User: My target is a response regulator transcription factor from Actinomycetes: MYGDQGDRNQAIHRLKEALAGYRQAGADRDQARVRRRLRRLGIRDRHWTAVPGKPVSGWNSLTHTEQAIAELVAQGLNNKQVAGRMYLSPHTVAHHLRQAFRKLSIASRVELTRIVIERT

My starting binder is this nanobody: QVQLQESGGGSVQAGGSLTLSCAASGYTIENANNGWFRQAPGKENEGVAAIYVGDGTTTYADSVKGRFTISRDNAKDTVYLRMNSLKPEDTAIYYCASWYYVPGRGRLIYYWGQGTQVTVSS

Predicted complex (target, then binder):
Amino acid sequence: MYGDQGDRNQAIHRLKEALAGYRQAGADRDQARVRRRLRRLGIRDRHWTAVPGKPVSGWNSLTHTEQAIAELVAQGLNNKQVAGRMYLSPHTVAHHLRQAFRKLSIASRVELTRIVIERT
Amino acid sequence: QVQLQESGGGSVQAGGSLTLSCAASGYTIENANNGWFRQAPGKENEGVAAIYVGDGTTTYADSVKGRFTISRDNAKDTVYLRMNSLKPEDTAIYYCASWYYVPGRGRLIYYWGQGTQVTVSS
């Protein structure tokens, strides 16, 4: 049980997801309503401009394995830990990360982490 | 309620240094990943530095490696970004973030700060 903090976080997450969907559909009134609720939770428009207002470029071009590795990297796991979790060698993990970096046009793990956070 | 508040921004000449602070309230940063992100005018948000839960592994964007250092003080629930050898291209609004994985929910939970301006003049 996350208590009040966990419940508030989930509400914020769901509202951010709803906002992204309404933006894609062009539903201006629904966007305004969701933004109002986010402001009441202490989330300002600036936070929304720093979180996805654009399609995630290249994420769907990643294989299932590349996506799984990216999510573990965002959690803070190094290549050996990822390899252990996925029953791969660390060399194979490094290969998949290089492919993910190329497909996403990024060069670092913090850049990969941003993309994973943006998706959620 | 969880809040992240950045401070330490300002104007500095190229070659100068600044240290940004991110004070967390409403939760404990010890069990979260922490990072700094920035957005320059007309550009997308980009990752700058992160320090991960567990072994405290750090990672940096190539553009700041060797110049910036991320750290945290768990007793103060504060994350820092020491920025040395600043360049005009480092001009941006800097945001701190905290995030963690919740196994029972199968997803990341994340918080963003409100941002602090860093301006580097040539």
């Amino acid at each position: 049980m996350y208590g009040d903090q966990g419940d508030r976080n989930q509400a914020i997450h769901r509202l951010k997801e709803a906002l992204a969907g309404y933006r894609q559909a062009g539903a201006d009134r629904d966007q305004a309503r969701v933004r109002r609720r986010l402001r009441r939770l202490g989330i300002r428009d600036r936070h929304w401009t720093a979180v996805p207002g654009k399609p995630v470029s290249g994420w769907n071009s990643l294989t299932h394995t590349e996506q799984a590795i990216a999510e573990l990297v965002a959690q803070g796991l190094n290549n050996k830990q990822v390899a252990g979790r996925m029953y791969l060698s660390p060399h194979t993990v490094a290969h998949h990360l290089r492919q993910a970096f190329r497909k996403l046009s990024i060069a670092s793990r913090v850049e990969l982490t941003r993309i994973v956070i943006e998706r959620t | 309620q969880v809040q992240l508040q950045e401070s330490g921004g300002g104007s500095v000449q190229a070659g100068g240094s600044l240290t940004l602070s991110c004070a967390a309230s409403g939760y404990t940063i010890e069990n979260a990943n922490n990072g700094w992100f920035r957005q320059a005018p007309g550009k997308e948000n980009e990752g700058v530095a992160a320090i991960y839960v567990g072994d405290g592994t750090t990672t940096y964007a190539d553009s700041v490696k060797g110049r910036f250092t991320i750290s945290r003080d768990n007793a103060k629930d504060t994350v820092y970004l020491r920025m040395n050898s600043l360049k005009p291209e480092d001009t941006a609004i800097y945001y701190c973030a905290s995030w963690y994985y919740v196994p029972g929910r199968g997803r990341l939970i994340y918080y963003w700060g409100q941002g602090t301006q860093v301006t580097v003049s040539s």

Where do they meet?

Expert: The site is mostly helical, around target residues Glu71 to Gly76 and Ala107 to Glu118. The nanobody meets it with its CDR2 and CDR3 loops and several framework residues. Every structure and binding effect discussed here is inferred by computation, not measured.

User: Take each step against the running best. What does p.Tyr101Trp do?

Expert: Binder Tyr101, in CDR3, rests against target Gln75. Predicted binding is essentially unchanged, so the starting design stays. Tryptophan also reaches target Ala74 and Val116, but the pose shifts and binder Tyr110 leaves target Thr120, perhaps offsetting the gain.

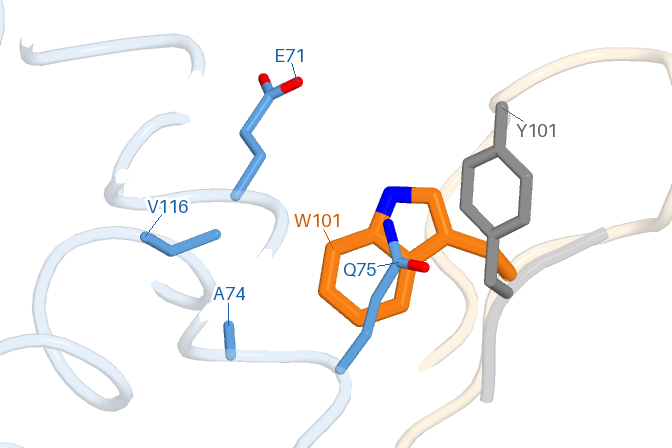
The p.Tyr101Trp replacement, old side chain gray and new orange, with target Glu71, Ala74, Gln75 and Val116 in blue. The close-ups each come from a single predicted structure, whose polar contacts are dashed; the text follows the consensus of the predictions, so the two can differ.

User: What about p.Val53Ala + p.Tyr111Met?

Expert: Binder Val53, in CDR2, grazes target Gln75, while Tyr111, in CDR3, has no lasting contact. The pair is predicted to impair binding and is dropped. No reliable pose emerges, so the contacts offer no explanation.

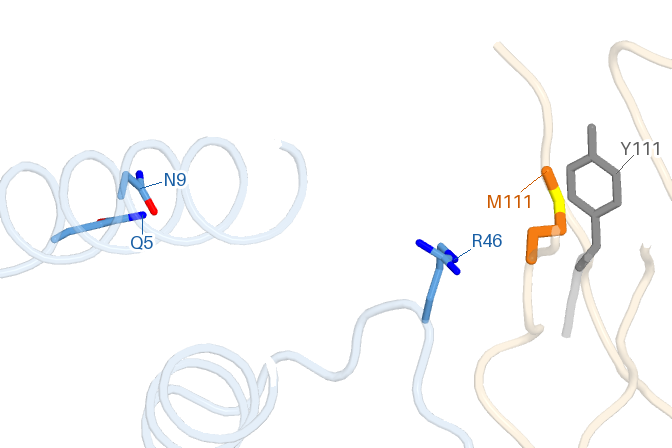
The p.Tyr111Met replacement with target Gln5, Asn9 and Arg46.

User: And p.Tyr101Arg + p.Arg105Asn?

Expert: In the binder's CDR3, Tyr101 touches target Gln75 and Arg105 has no steady partner. By the model, this variant is less likely to bind, and it is set aside. Its placement is uncertain. Arginine may substitute poorly for a flat ring, though either replacement could be responsible.

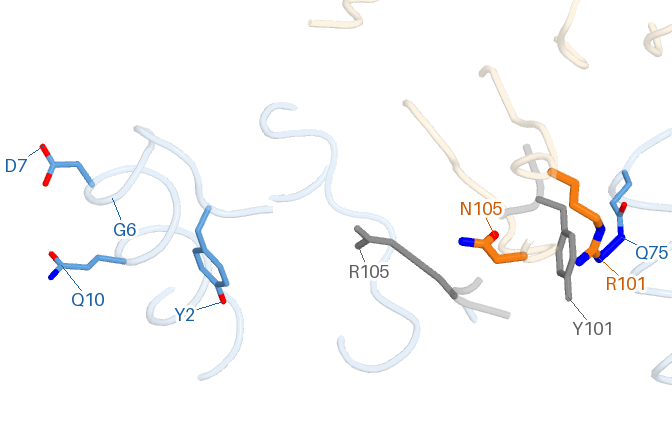
The p.Tyr101Arg + p.Arg105Asn replacements with target Tyr2, Asp7, Gln10 and Gln75.

User: How does p.Trp99Val + p.Leu108Lys fare?

Expert: Both lie in CDR3. Binder Trp99 hydrogen-bonds to the target's Ala74 backbone and lies against its Thr113 and Ile117. Binder Leu108 brushes target Ala74, Val116 and Ile117. The step is predicted to impair binding severely and is discarded, with no dependable pose. Valine lacks tryptophan's broad ring and side-chain hydrogen-bond donor, and lysine brings charge toward a nonpolar patch, so both are plausible causes.

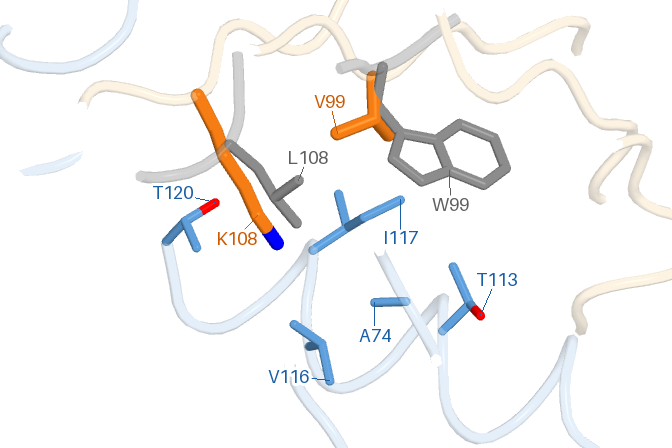
The p.Trp99Val + p.Leu108Lys replacements with target Ala74, Thr113, Val116 and Ile117.

User: What happens with p.Leu108Tyr + p.Ile109Glu?

Expert: Binder Leu108 skims that same patch, and its neighbor Ile109 makes no steady contact. The model finds binding less likely, so neither replacement is kept. The complex cannot be placed confidently, leaving added bulk and added charge as guesses at the cause.

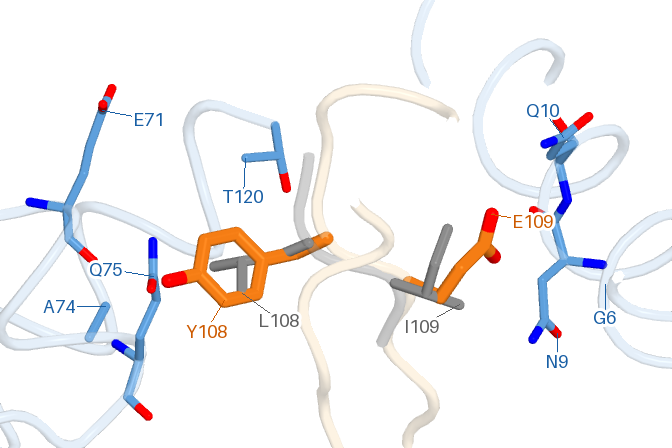
The p.Leu108Tyr + p.Ile109Glu replacements with target Glu71, Ala74, Gln75 and Thr120.

User: And p.Arg105Phe + p.Ile109Leu?

Expert: Neither CDR3 residue holds a contact with the target. Predicted binding stays about level, and the starting design remains the running best. The new side chains find no steady partners either. As the pose shifts, binder Leu108 meets target Gln75 while binder Tyr110 loses target Thr120, possibly an even trade.

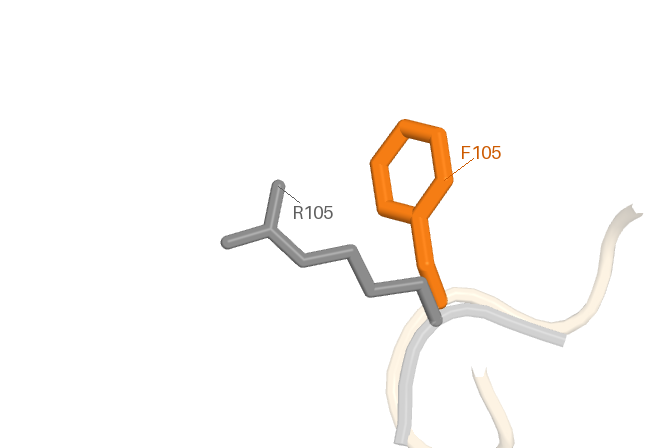
The p.Arg105Phe replacement, with no target residue near enough to draw.

User: What does p.Tyr110Val do?

Expert: Binder Tyr110, in CDR3, sits against target Ile117 and Thr120. Valine is predicted to improve binding greatly, and this design becomes the running best. Both contacts survive, while binder Phe37 gains target Ile117, and binder Asn45 and Trp112 reach target Trp48. A compact nonpolar side chain may let these framework residues settle closer.

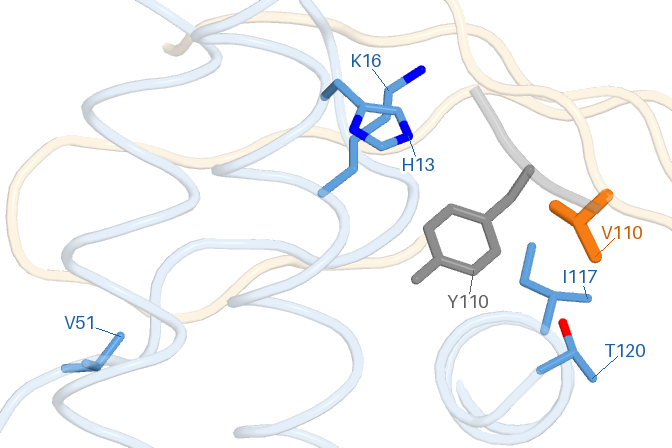
The p.Tyr110Val replacement with target His13, Lys16, Val51, Ile117 and Thr120.

User: How about p.Tyr52Phe?

Expert: Binder Tyr52, in CDR2, lies on target Gly76 and hydrogen-bonds to target Thr113. The model shows no real change in binding, so tyrosine stays. Phenylalanine loses that bond but covers target Ala74, Gln75 and Gly76. Binder Val110 gains a backbone hydrogen bond with target Lys16, while binder Ala50 and Thr59 lose target Val110 and Arg109, respectively. The hydroxyl appears dispensable when the ring remains.

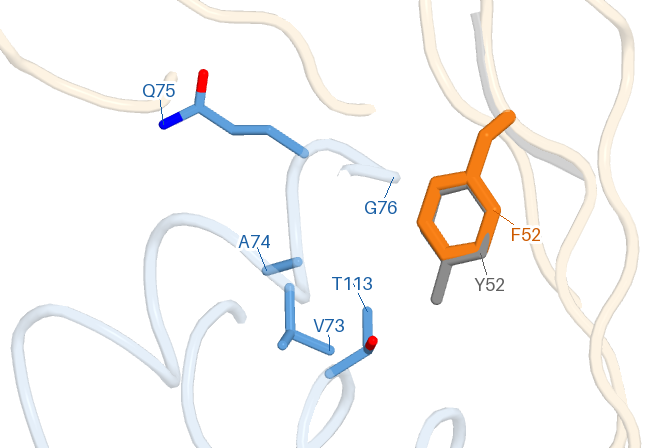
The p.Tyr52Phe replacement with target Ala74, Gln75, Gly76 and Thr113.

User: And p.Asn33His + p.Tyr101Trp?

Expert: Binder Asn33, in CDR1, only grazes target Ala74 to Gly76, and binder Tyr101 touches target Gln75. Together the replacements are predicted to improve binding, and both join the running best. Histidine meets target Gln75, and tryptophan spans target Ala74, Gln75 and Val116. Binder Tyr52 adds target Ala74 and Gln75, though binder Ala50 and Thr59 lose target Val110 and Arg109.

Fuller packing around target Gln75 may explain the gain. Tryptophan alone is neutral in the starting design, but the background now differs, so histidine cannot take sole credit.

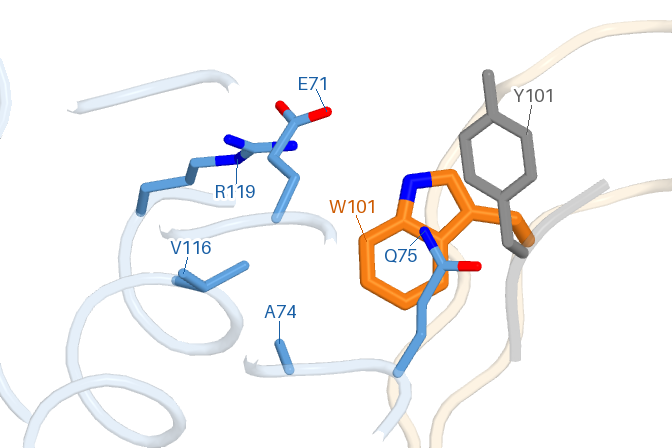
The p.Tyr101Trp replacement with target Glu71, Ala74, Gln75, Val116 and Arg119.

User: What comes of p.Tyr52Ile + p.Ala97Gly?

Expert: Binder Tyr52 now covers target Ala74 to Gly76 and bonds to target Thr113. Binder Ala97, in CDR3, just reaches target Ile117. The variant is far less likely to bind, by the model, and is dropped. No trustworthy pose results. Branched isoleucine may fit poorly where a ring lies flat, or glycine may loosen CDR3.

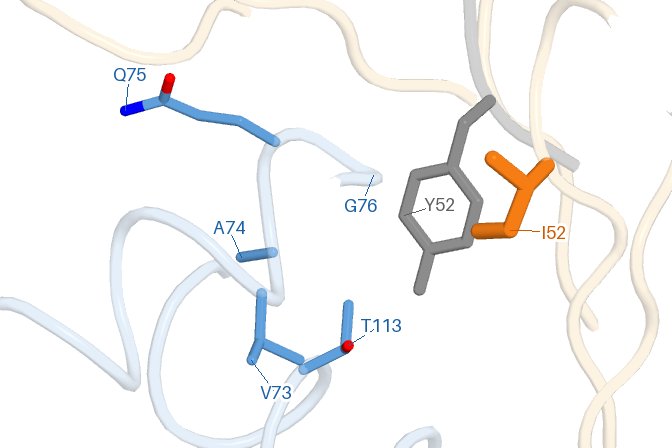
The p.Tyr52Ile replacement with target Val73 to Gly76 and Thr113.

User: What about p.Thr59Trp + p.Trp101Asn?

Expert: Binder Thr59, in CDR2, touches target Val110, and binder Trp101 covers target Ala74, Gln75 and Val116. This pair is predicted to impair binding sharply, so the running best stands. The pose is uncertain, but asparagine probably gives up packing surface, and tryptophan may crowd threonine's spot.

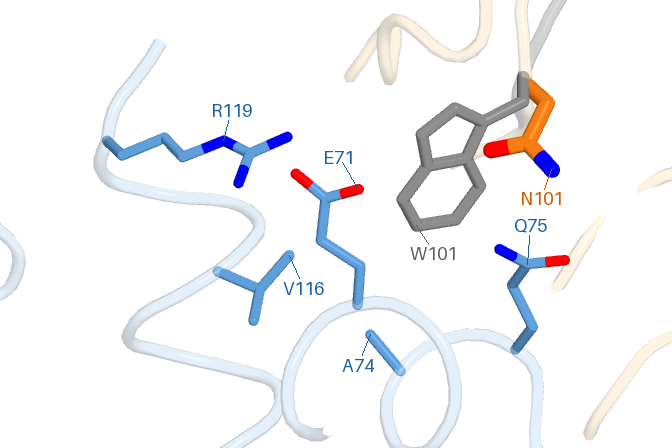
The p.Trp101Asn replacement with target Glu71, Ala74, Gln75 and Val116.

User: And p.Tyr27Asn + p.Val53Ser?

Expert: Neither binder Tyr27, in CDR1, nor Val53, in CDR2, steadily touches the target in the running best. The model makes this variant more likely to bind, and both replacements carry forward. The new polar residues have no steady partners either, so contacts do not explain the gain.

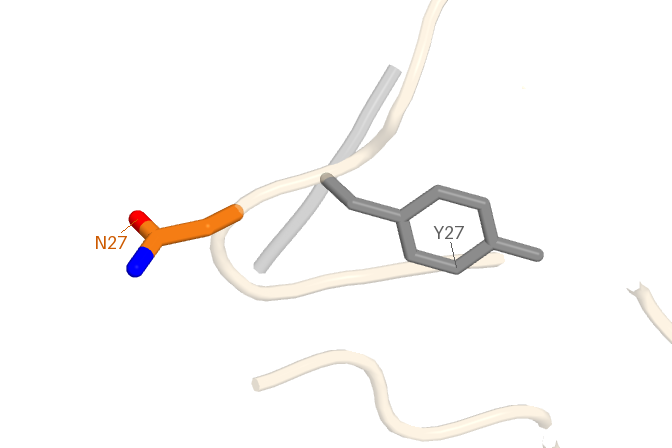
The p.Tyr27Asn replacement, with no target residue close enough to show.

User: How does p.Tyr52Pro + p.Leu108Phe fare?

Expert: Binder Tyr52 engages target Ala74 to Gly76 and Thr113, and binder Leu108 now rests on target Val116. Binding becomes much less likely, by the model, and the pair is rejected. In a shifted pose, proline keeps only target Gly76. Phenylalanine reaches target Ala74, Gln75 and Val116, but binder Trp101 loses that Ala74 and Val116, and binder Thr59 loses target Val110. Removing tyrosine's ring may be costly, and phenylalanine may compete with tryptophan for space.

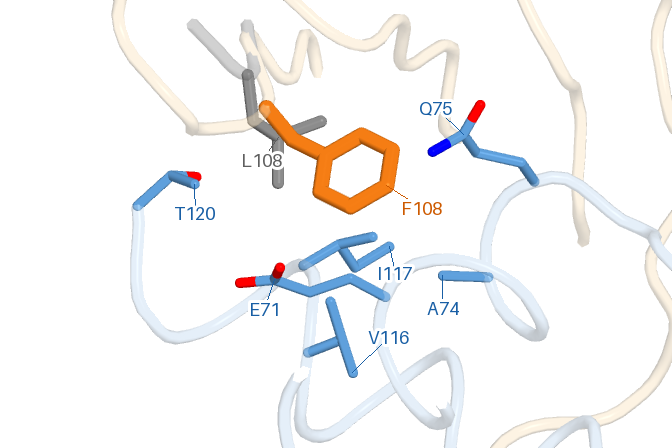
The p.Leu108Phe replacement with target Ala74, Gln75, Val116 and Ile117.

User: What about p.Ala50Pro + p.Tyr52Thr?

Expert: Binder Ala50, in CDR2, lightly touches target Val110, and binder Tyr52 has the contacts just described. The step is predicted to impair binding heavily and is not kept. The pose moves, with proline against target Val110 and threonine retaining only target Gly76. The missing ring is again a plausible cause, although proline could also strain the backbone.

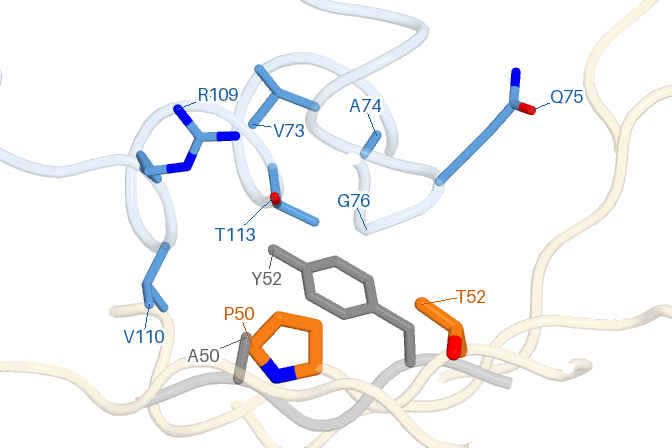
The p.Ala50Pro + p.Tyr52Thr replacements with target Ala74, Gln75, Gly76, Val110 and Thr113.

User: And p.Trp99Met?

Expert: Binder Trp99 bonds to the target's Ala74 backbone and presses on its Thr113 and Ile117. Methionine is predicted to impair binding greatly, so tryptophan stays. No convincing pose remains. Nonpolar character alone seems insufficient here: the rigid ring, its hydrogen bond or both probably matter.

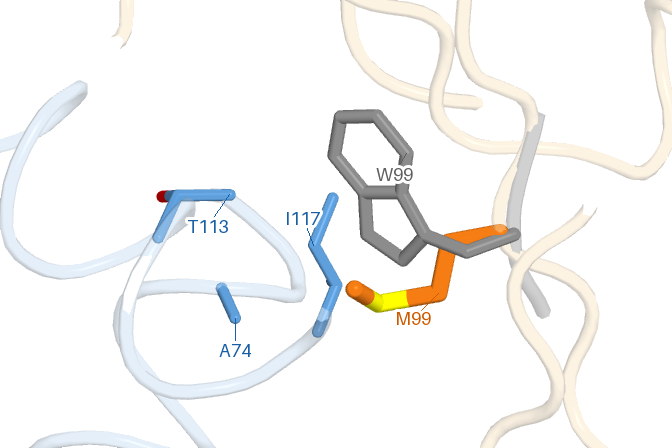
The p.Trp99Met replacement with target Ala74, Thr113 and Ile117.

User: Which design comes out best overall?

Expert: The one carrying p.Tyr27Asn + p.Asn33His + p.Val53Ser + p.Tyr101Trp + p.Tyr110Val: QVQLQESGGGSVQAGGSLTLSCAASGNTIENAHNGWFRQAPGKENEGVAAIYSGDGTTTYADSVKGRFTISRDNAKDTVYLRMNSLKPEDTAIYYCASWYWVPGRGRLIVYWGQGTQVTVSS

By the model, it is far more likely to bind than the starting design, and its interface is predicted with confidence.

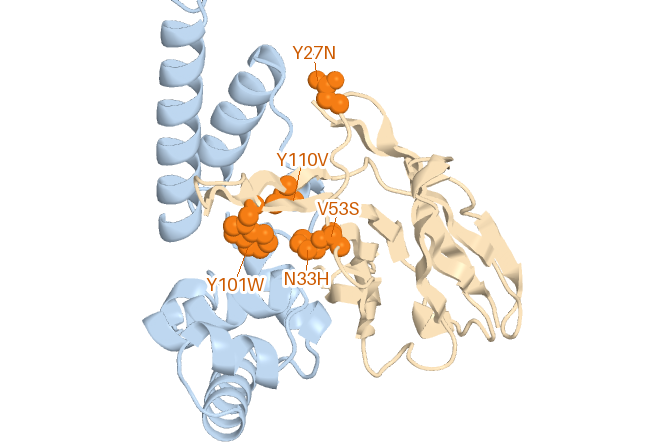
The whole final complex, target pale blue and binder pale orange, with side chains that differ from the start as orange spheres.

User: What does this target want from a binder?

Expert: The predictions favor rings around target Ala74 to Gly76. Binder position 99 has the clearest preference, for tryptophan. Position 52 accepts tyrosine or phenylalanine, and binder His33 and Trp101 are favored as a pair beside target Gln75.

At target Ile117, they favor compact valine over tyrosine at binder position 110, alongside binder Phe37 and Trp112. The framework also supplies modelled hydrogen bonds, linking binder Asn45 with target Arg114 and Glu118, and binder Gly47 with target Glu111, though no step probes them. Binder Asn27 and Ser53 are favored together for reasons the contacts leave open.

The predictions argue against replacing binder Trp99. More tentatively, since the evidence comes from paired replacements, they discourage removing the aromatic ring at binder position 52 or 101, or putting a charged or bulkier side chain at 108.